# Designing an antibody against a Gemmata HTH_17 protein

How can one antibody surface suit both greasy and charged side chains, some held on helices and others on loops? That is the problem posed by this site on the HTH_17 DNA-binding protein from Gemmata. Nonpolar groups benefit from being covered, while polar groups need new partners for any water they give up.

The target sequence is: MLTVTEAAEHACVSESLVYAWCADGTLPHTRMGRKGKRGTIRIAVEALDGVLSAFKVGARRSCSEHSENHRKDP

The starting antibody Fv is: VH: EVQLQQSGAEVVRSGASVKLSCTASGFTISNGAIHWVKQRPEKGLEWIGWILGGDTTNYVPKFQGKATMTADTSSNTAYLQLSSLTSEDTAVYYCNAVGAYGGKAFDYWGQGTLVTVSA VL: DIVMTQSQKFMSTSVGDRVSITCKASQNVGTNVAWYQQKPGQSPKLMIYSASNRYTGVPDRFTGSGSGTDFTLTISNMQSEDLADYFCQQQGSEPLTFGAGTKLELK

Computed backbone of the complex, before any changes:
């Protein structure tokens, strides 16, 4: 299970985008805490990889593996 | 309902640049991926690359330096800029919004933009 | 790059026929294959994703099958509105690549 920070690093995306995916139902997640309170989000690696696959953005591209992915860190 | 409206056909001179647009409705481009695809009648469909989250890009190597993908979140519009145009760039260019929407797969295409490069 | 080969560029068919369009990947892509339909003057339309899953609104007569390197799109009881170009696309490895297409024509 990943935190939002770990998920963002895994997918090479911003934490903001991971939160947006959780909020709109795109990314399955577990929220720890009471309804109506901000809780801790936990994300299965398999769920995150499924979202990337659905966007057709490859099985995995590390931010640090190839130079093209480097140049797009906002 | 997701719709992608692309800019109109372009006739441009060799050596010039052109910037194509793809405006989304029913889909927030900064929350997903926009793919760009080139189609020539004899060459079929060629994938150019994608822009994810409105800012993260990946290009097929042959299109690096030729194509530049950007997005404007405020207008919900993705852009494809083509530089140093040659006759090989004459094609129809599509934007494609693909992914999961509330956990369900979706695949939507713009109507395509014809770019014609003249001498 | 993974090459997607559709060996049949054209296929002659009649309404009511069963048609099978093949696509071969140059290396194992698992089930990461989509099939697209394209009619003249229109953008591509997703028919099958993940090798065998029909996209929303796609008629039951469209069936996708295969895994690894060999993939088939089958159209049972072919209808006149099914006359189009059909492209496979592998989505298992970047860059994403398309087959050259198979055009269905009336006999």
């Amino acid at each position: 299970m990943l935190t939002v920070t770990e998920a963002a690093e895994h997918a090479c995306v911003s934490e903001s985008l991971v939160y947006a995916w959780c909020a709109d139902g795109t990314l399955p997640h577990t929220r720890m805490g009471r309804k109506g309170k901000r809780g801790t989000i936990r994300i299965a690696v398999e769920a995150l990889d499924g979202v990337l696959s659905a966007f057709k953005v490859g099985a995995r591209r590390s931010c640090s593996e190839h130079s093209e992915n480097h140049r797009k860190d906002p | 309902e997701v719709q992608l409206q692309q800019s109109g056909a372009e006739v441009v001179r060799s050596g010039a640049s052109v910037k194509l647009s793809c405006t989304a409705s029913g889909f927030t481009i900064s929350n997903g991926a926009i793919h760009w695809v080139k189609q020539r009648p004899e060459k079929g469909l060629e994938w150019i690359g994608w822009i994810l989250g409105g800012d993260t890009t990946n290009y097929v190597p042959k299109f690096q330096g030729k194509a530049t993908m950007t997005a404007d979140t405020s207008s919900n519009t993705a852009y494809l800029q083509l530089s140093s145009l040659t006759s090989e760039d004459t094609a129809v260019y599509y934007c494609n919004a693909v992914g999961a929407y509330g956990g369900k797969a979706f695949d939507y295409w713009g109507q395509g933009t014809l770019v014609t490069v003249s001498a | 790059d993974i090459v997607m080969t559709q060996s049949q560029k054209f296929m002659s068919t009649s309404v009511g026929d069963r048609v099978s369009i093949t696509c071969k990947a140059s290396q194992n892509v698992g089930t990461n294959v989509a099939w697209y339909q394209q009619k003249p003057g229109q953008s591509p339309k997703l028919m099958i994703y993940s090798a065998s899953n029909r996209y929303t609104g796609v008629p039951d007569r469209f069936t996708g099958s295969g895994s690894g390197t060999d993939f088939t799109l089958t159209i049972s009881n072919m209808q006149s509105e099914d006359l189009a170009d059909y492209f496979c696309q592998q989505q298992g490895s970047e860059p994403l690549t398309f087959g050259a297409g198979t055009k269905l024509e009336l006999k």

Binder residues carry the prefix H: or L: for the heavy or light chain, and target residues carry none. Numbering is sequential along each chain. All structures and binding outcomes here are computational estimates, and none has been measured.

1. Is H:G99->V/L:E94->T a downgrade from the starting design? H:G99, in CDR-H3, shares a backbone hydrogen bond with A54, while L:E94, in CDR-L3, only brushes K56, V57 and G58. No, it is a predicted upgrade, and both substitutions are kept. Neither new residue has a steady target contact, but H:N96 now hydrogen-bonds to K56, the H:A100 backbone bonds to T26, and H:V98 trades packing on K56 for A54. The benefit may come from the loops resettling, though neither substitution can be credited alone.

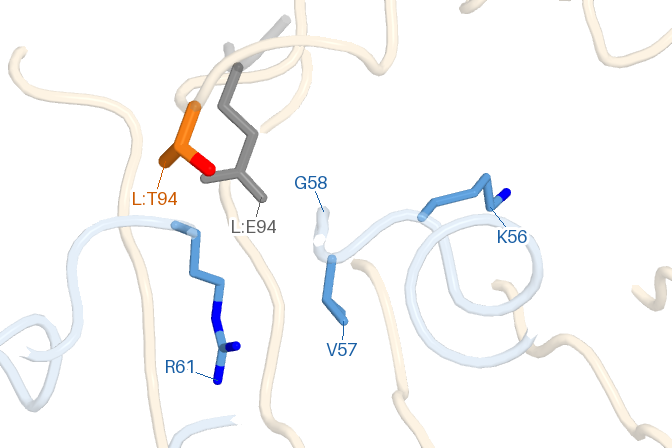
L:E94->T is shown near K56, V57, G58 and R61, with the old side chain gray, the new one orange and target residues blue. In every panel, a dashed line is a polar contact in that particular model; the description keeps to bonds found in a majority of the models.

2. H:S30, in CDR-H1, grazes L17. If H:S30->P goes into the binder, is the complex more or less stable? It is predicted to be less stable, so serine stays. Proline still grazes L17, but H:N31 loses its backbone hydrogen bond to W21. H:L52 gains contact with W21, and H:V98 returns from A54 to K56. Proline's restricted backbone probably disturbs the way this loop meets the target.

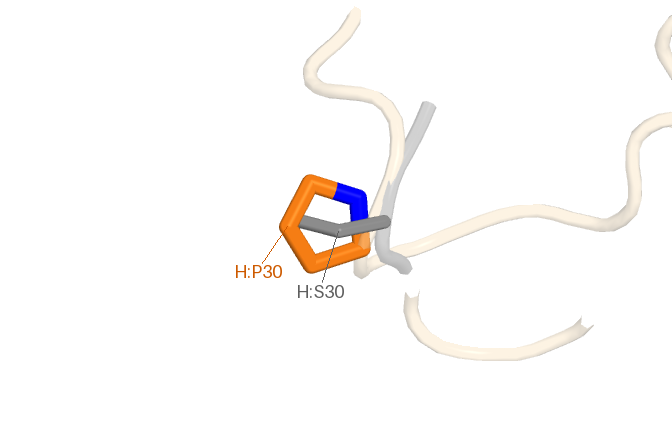
H:S30->P is shown with no target residue close enough to draw.

3. Does H:V98->E/L:L96->S gain or lose affinity, given that H:V98 rests against A54 and F55, and L:L96 against K56? It loses a great deal of predicted affinity and is dropped. The variant cannot be placed reliably on the target. A charge beside nonpolar side chains could be costly, as could removing leucine's cover from the lysine.

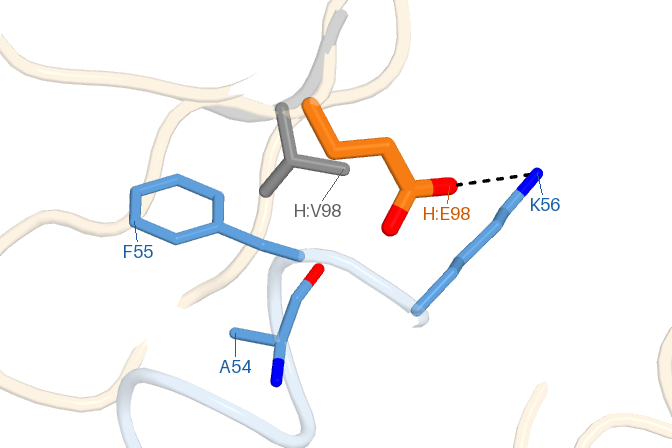
H:V98->E is shown beside A54, F55 and K56.

4. What would you anticipate from H:Y59->I/L:L96->Y? H:Y59, in CDR-H2, has no lasting target contact, and L:L96 lies against K56. Essentially no change in binding is predicted, and the best design so far stands. The pose shifts, with L:Y96 packing against K56 and hydrogen-bonding to its backbone, while H:I59 remains unengaged. An extra hydrogen bond evidently need not bring a net gain.

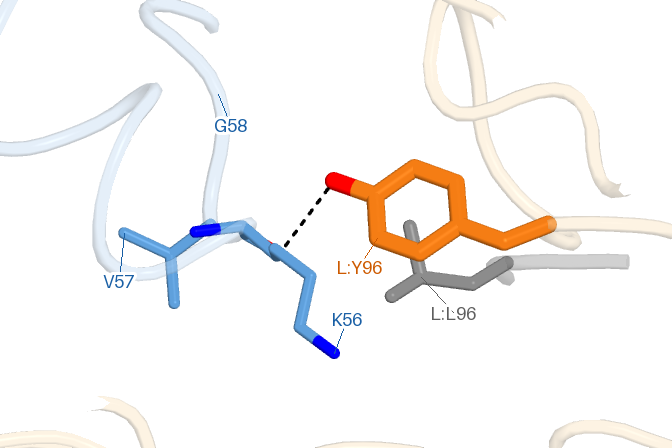
L:L96->Y is shown with K56, V57 and G58.

5. H:H35 hydrogen-bonds to the F55 backbone, and both it and L:Q91 press against K56. Does H:H35->A/L:Q91->M bind more tightly or more loosely than the best design so far? Far more loosely, the prediction says, and the pair is discarded. No dependable pose emerges. Alanine cannot supply histidine's hydrogen bond, and methionine makes the lysine's surroundings less polar; either could contribute.

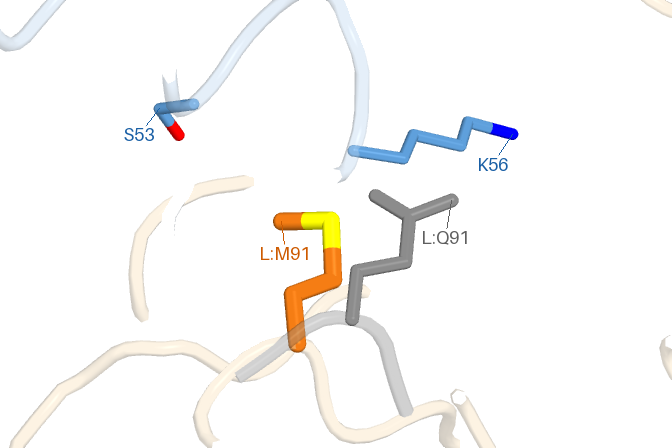
L:Q91->M is shown near S53 and K56.

6. Should H:V98->A/L:L96->A count as a downgrade? It shortens the valine touching A54 and F55 and the leucine touching K56. Yes, it is a predicted downgrade, and neither substitution is kept. H:A98 retains only F55, and L:A96 has no steady contact, although H:L52 now reaches F55 and H:Y101 reaches G25. Lost packing around K56 is a plausible cause, but this trial does not separate the two substitutions.

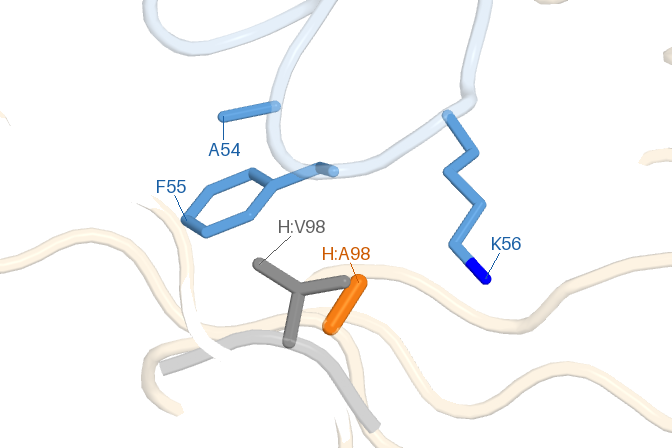
H:V98->A is shown beside A54, F55 and K56.

7. H:L52, in CDR-H2, sits against V13. Would H:L52->Q make the complex more or less stable? The modelled complex is much less stable, so leucine remains. There is no trustworthy pose to inspect. Glutamine is fairly close to leucine in size but ends in a polar amide, which suggests that this spot needs a nonpolar side chain.

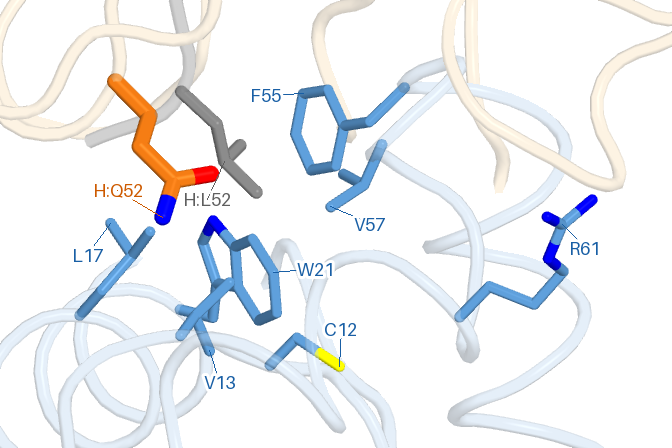
H:L52->Q is shown among C12, V13, L17, W21, F55, V57 and R61.

8. Does H:V98->G gain or lose affinity when it removes the side chain lying against A54 and F55? It gains predicted affinity and becomes the best design so far. Glycine hardly touches either residue, but H:L52 picks up F55, H:A100 moves from F55 to V51, and H:Y101 meets G25. Extra room or backbone freedom may let CDR-H3 settle better. This also points toward L:L96->A as the liability in trial 6, although alanine and glycine need not behave alike.

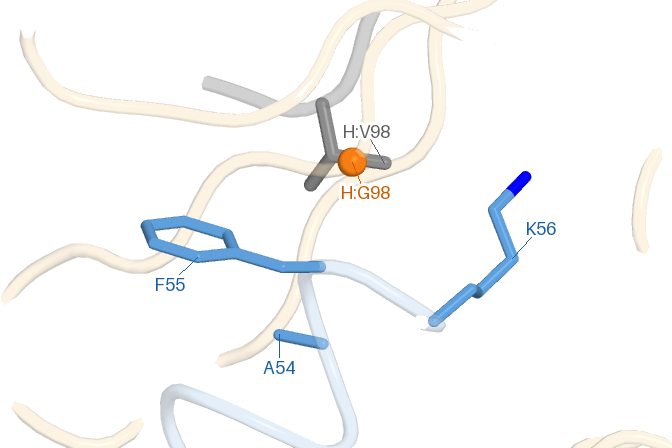
H:V98->G is shown beside A54, F55 and K56.

9. H:G54 has no steady target contact, and H:A105 leans on A54. What outcome would you expect from H:G54->D/H:A105->R? An improvement in binding is predicted, and both are carried forward. H:D54 hydrogen-bonds to the side chain and backbone of S14 and packs against S14 and L17. H:R105 bonds to S53 in the same two ways and packs against S53 and A54. Elsewhere, L:G92 gains a backbone bond with A59, while H:N31 loses its bond to W21. Giving both target serines a partner probably helps, though each substitution's share is unknown.

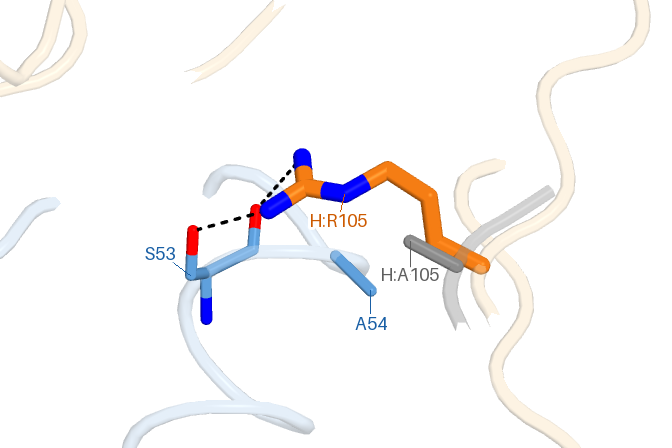
H:A105->R is shown with S53 and A54.

10. Does H:G98->Y/H:A100->P hold the target more tightly or more loosely? H:G98 skims A54 and F55, while H:A100 touches V51 and hydrogen-bonds through its backbone to T26. Much looser binding is predicted, so the pair is set aside. No convincing pose is found. Tyrosine may crowd the surface, and proline, which lacks a backbone NH, may disrupt the loop's shape or bonding.

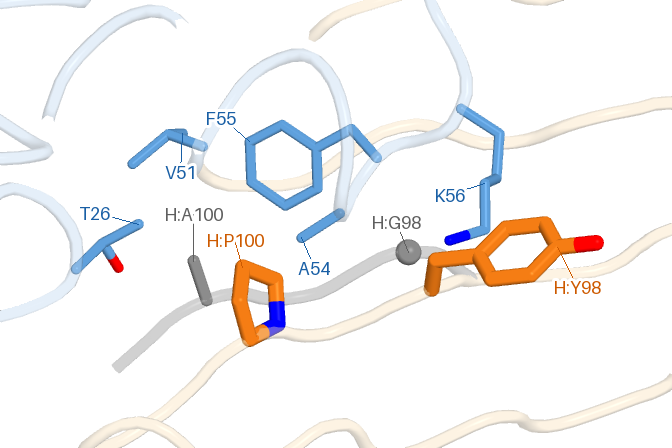
H:G98->Y/H:A100->P is shown with T26, V51, A54, F55 and K56.

11. H:N31 touches and hydrogen-bonds to D24, and L:G92 makes backbone-to-backbone bonds with A59 and R60. Is H:N31->G/L:G92->Y a step down from the best design so far? No, it is a predicted step up, and both substitutions stay. L:Y92 keeps the backbone bonds and adds packing against R60, while H:G31 only brushes D24, T26 and F55. The H:S30 backbone gains a bond to W21, and L:L96 loses contact with K56. An aromatic ring suits arginine's flat charged group, and glycine may relax CDR-H1, so either could be helping.

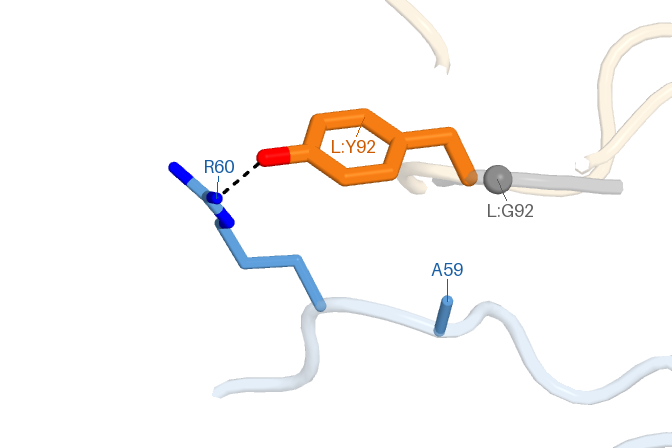
L:G92->Y is shown beside A59 and R60.

12. H:A33 puts its methyl group against F55. With H:A33->V, is the complex more or less stable? It is computed to be far less stable, and alanine is retained. The variant has no reliable placement. Valine is also nonpolar, so the likely difficulty is size: a branched side chain may not fit against the phenylalanine ring.

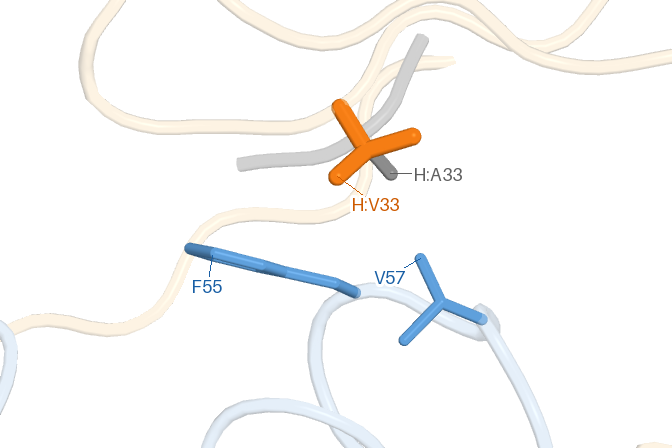
H:A33->V is shown with F55 and V57.

13. Does affinity rise or fall with H:N58->D/L:Y92->W? H:N58 is at the fringe of the target's H66, while L:Y92 bonds to the A59 and R60 backbone and lies against R60. Predicted affinity falls sharply, and neither substitution is adopted. With no credible pose, contacts cannot tell us whether the new charge, the larger ring or both are responsible.

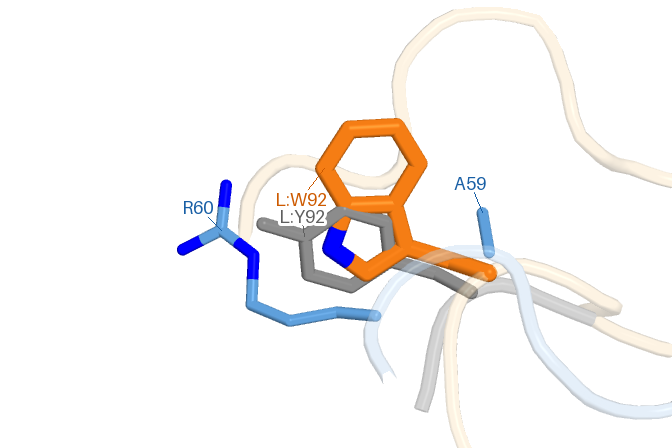
L:Y92->W is shown near A59 and R60, with the variant laid onto the earlier design's pose.

14. H:G31 lightly touches D24, T26 and F55, and L:Y92 engages A59 and R60. What would you anticipate from H:G31->D/L:Y92->G? A large decline in binding is predicted, leaving the best design so far unchanged. The pose shifts, with H:D31 merely grazing W21 and F55, and L:G92 grazing A59. H:S30 loses its bond to W21, and H:W50 loses both its bond to the V57 backbone and its packing on R61. Removing the ring may loosen the target loop, and aspartate may be repelled by D24.

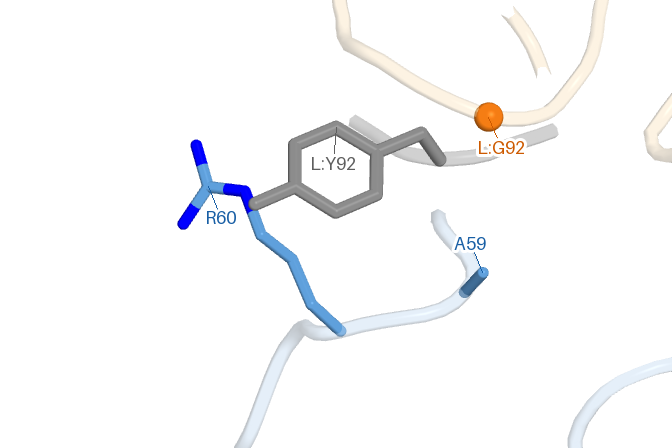
L:Y92->G is shown beside A59 and R60.

15. Does H:G53->Y, at a CDR-H2 glycine that just reaches L17, bind more tightly or more loosely? It is expected to bind far more loosely, so glycine stays. No pose can be assigned with confidence. The loop may need glycine's flexibility, or there may be no room for a ring so near the target.

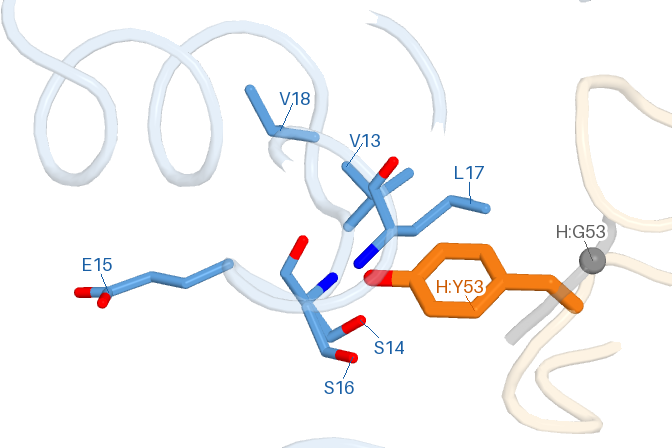
H:G53->Y is overlaid on the earlier design's pose, with V13, S14, E15, S16, L17 and V18.

16. The H:S30 backbone bonds to W21, and L:Y92 bonds to A59 and R60 while packing against the latter. Is H:S30->L/L:Y92->T a downgrade? Yes, a large one is predicted, and the pair is rejected. H:L30 preserves the W21 bond, but L:T92 keeps only the bond to A59, and H:W50 loses its bond to the V57 backbone. These losses suggest that the missing tyrosine matters, although a cost from leucine cannot be excluded.

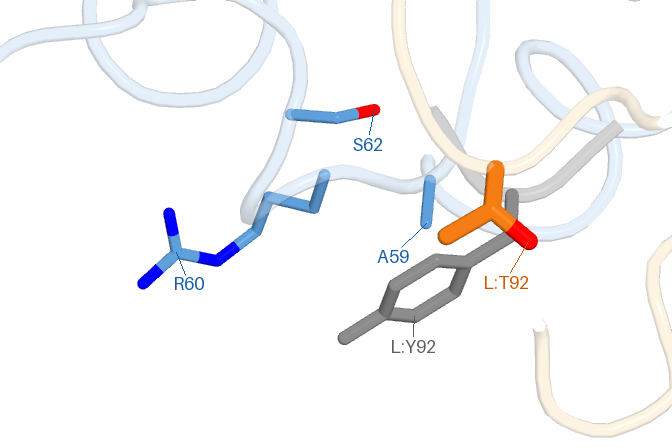
L:Y92->T is shown with A59, R60 and S62.

17. H:N96 hydrogen-bonds to K56. Would H:N96->T leave the complex more or less stable? Much less stable, by prediction, so asparagine is kept. The binding pose is uncertain. Threonine is polar too, but its shorter, branched side chain probably cannot put an oxygen where the lysine needs one.

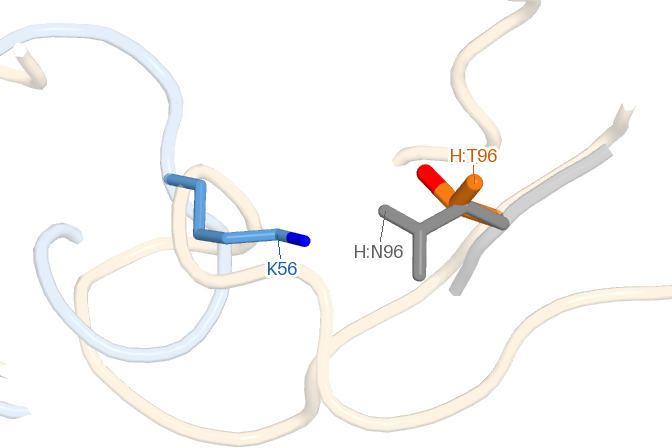
H:N96->T is shown near K56, with the variant placed on the earlier design's pose.

18. H:A33 and H:L52 both rest against F55. Does H:A33->I/H:L52->I gain or lose affinity? It loses heavily in predicted affinity and is not carried forward. No reliable pose results. Crowding at H:33 would agree with trial 12, though moving the branch point at H:52 may also spoil the fit.

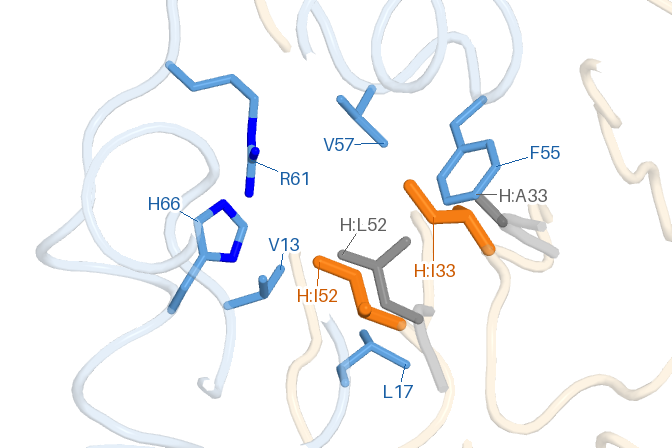
H:A33->I/H:L52->I is overlaid on the earlier design's pose, with target residues V13, L17, F55, V57, R61 and H66.

The best design overall comes from trial 11 and carries H:N31->G/H:G54->D/H:V98->G/H:G99->V/H:A105->R/L:G92->Y/L:E94->T. It is predicted to bind far better than the starting design, and its interface is modelled with confidence.

Its sequence is: VH: EVQLQQSGAEVVRSGASVKLSCTASGFTISGGAIHWVKQRPEKGLEWIGWILGDDTTNYVPKFQGKATMTADTSSNTAYLQLSSLTSEDTAVYYCNAGVAYGGKRFDYWGQGTLVTVSA VL: DIVMTQSQKFMSTSVGDRVSITCKASQNVGTNVAWYQQKPGQSPKLMIYSASNRYTGVPDRFTGSGSGTDFTLTISNMQSEDLADYFCQQQYSTPLTFGAGTKLELK

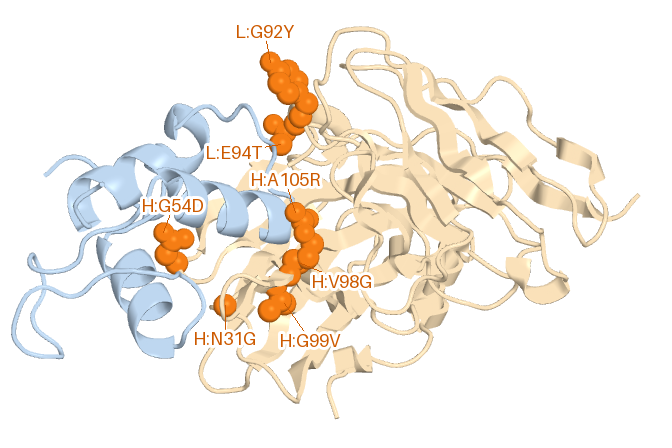
The whole final complex is shown with the target pale blue, the binder pale orange and side chains that differ from the start as orange spheres.

What does this target want from a binder? The predictions favor an interface centered on F55 and K56. F55 takes closely fitted nonpolar partners: small alanines at H:33 and H:100, and leucine at H:52, with H:H35 bonding to its backbone. K56 takes well-placed polar partners: a salt bridge from H:D107 and hydrogen bonds from H:N96 and L:Y36, with H:H35 and L:Q91 packed alongside.

Around that center, the favored designs offer hydrogen-bonding side chains to S14 and S53, through H:D54 and H:R105, and aromatic side chains to the loop from V57 to R61, through H:W50 and L:Y92. Glycine is preferred at H:53 and H:98. Among the retained substitutions only H:V98->G is tested alone, so the rest are supported as pairs.

The predictions argue against added bulk at H:33 or H:53, a polar side chain at H:52, proline at H:30 and a shorter partner for K56 at H:96. Pairs that remove H:H35, replace L:Y92, or put a charge or ring at H:98 also fare poorly.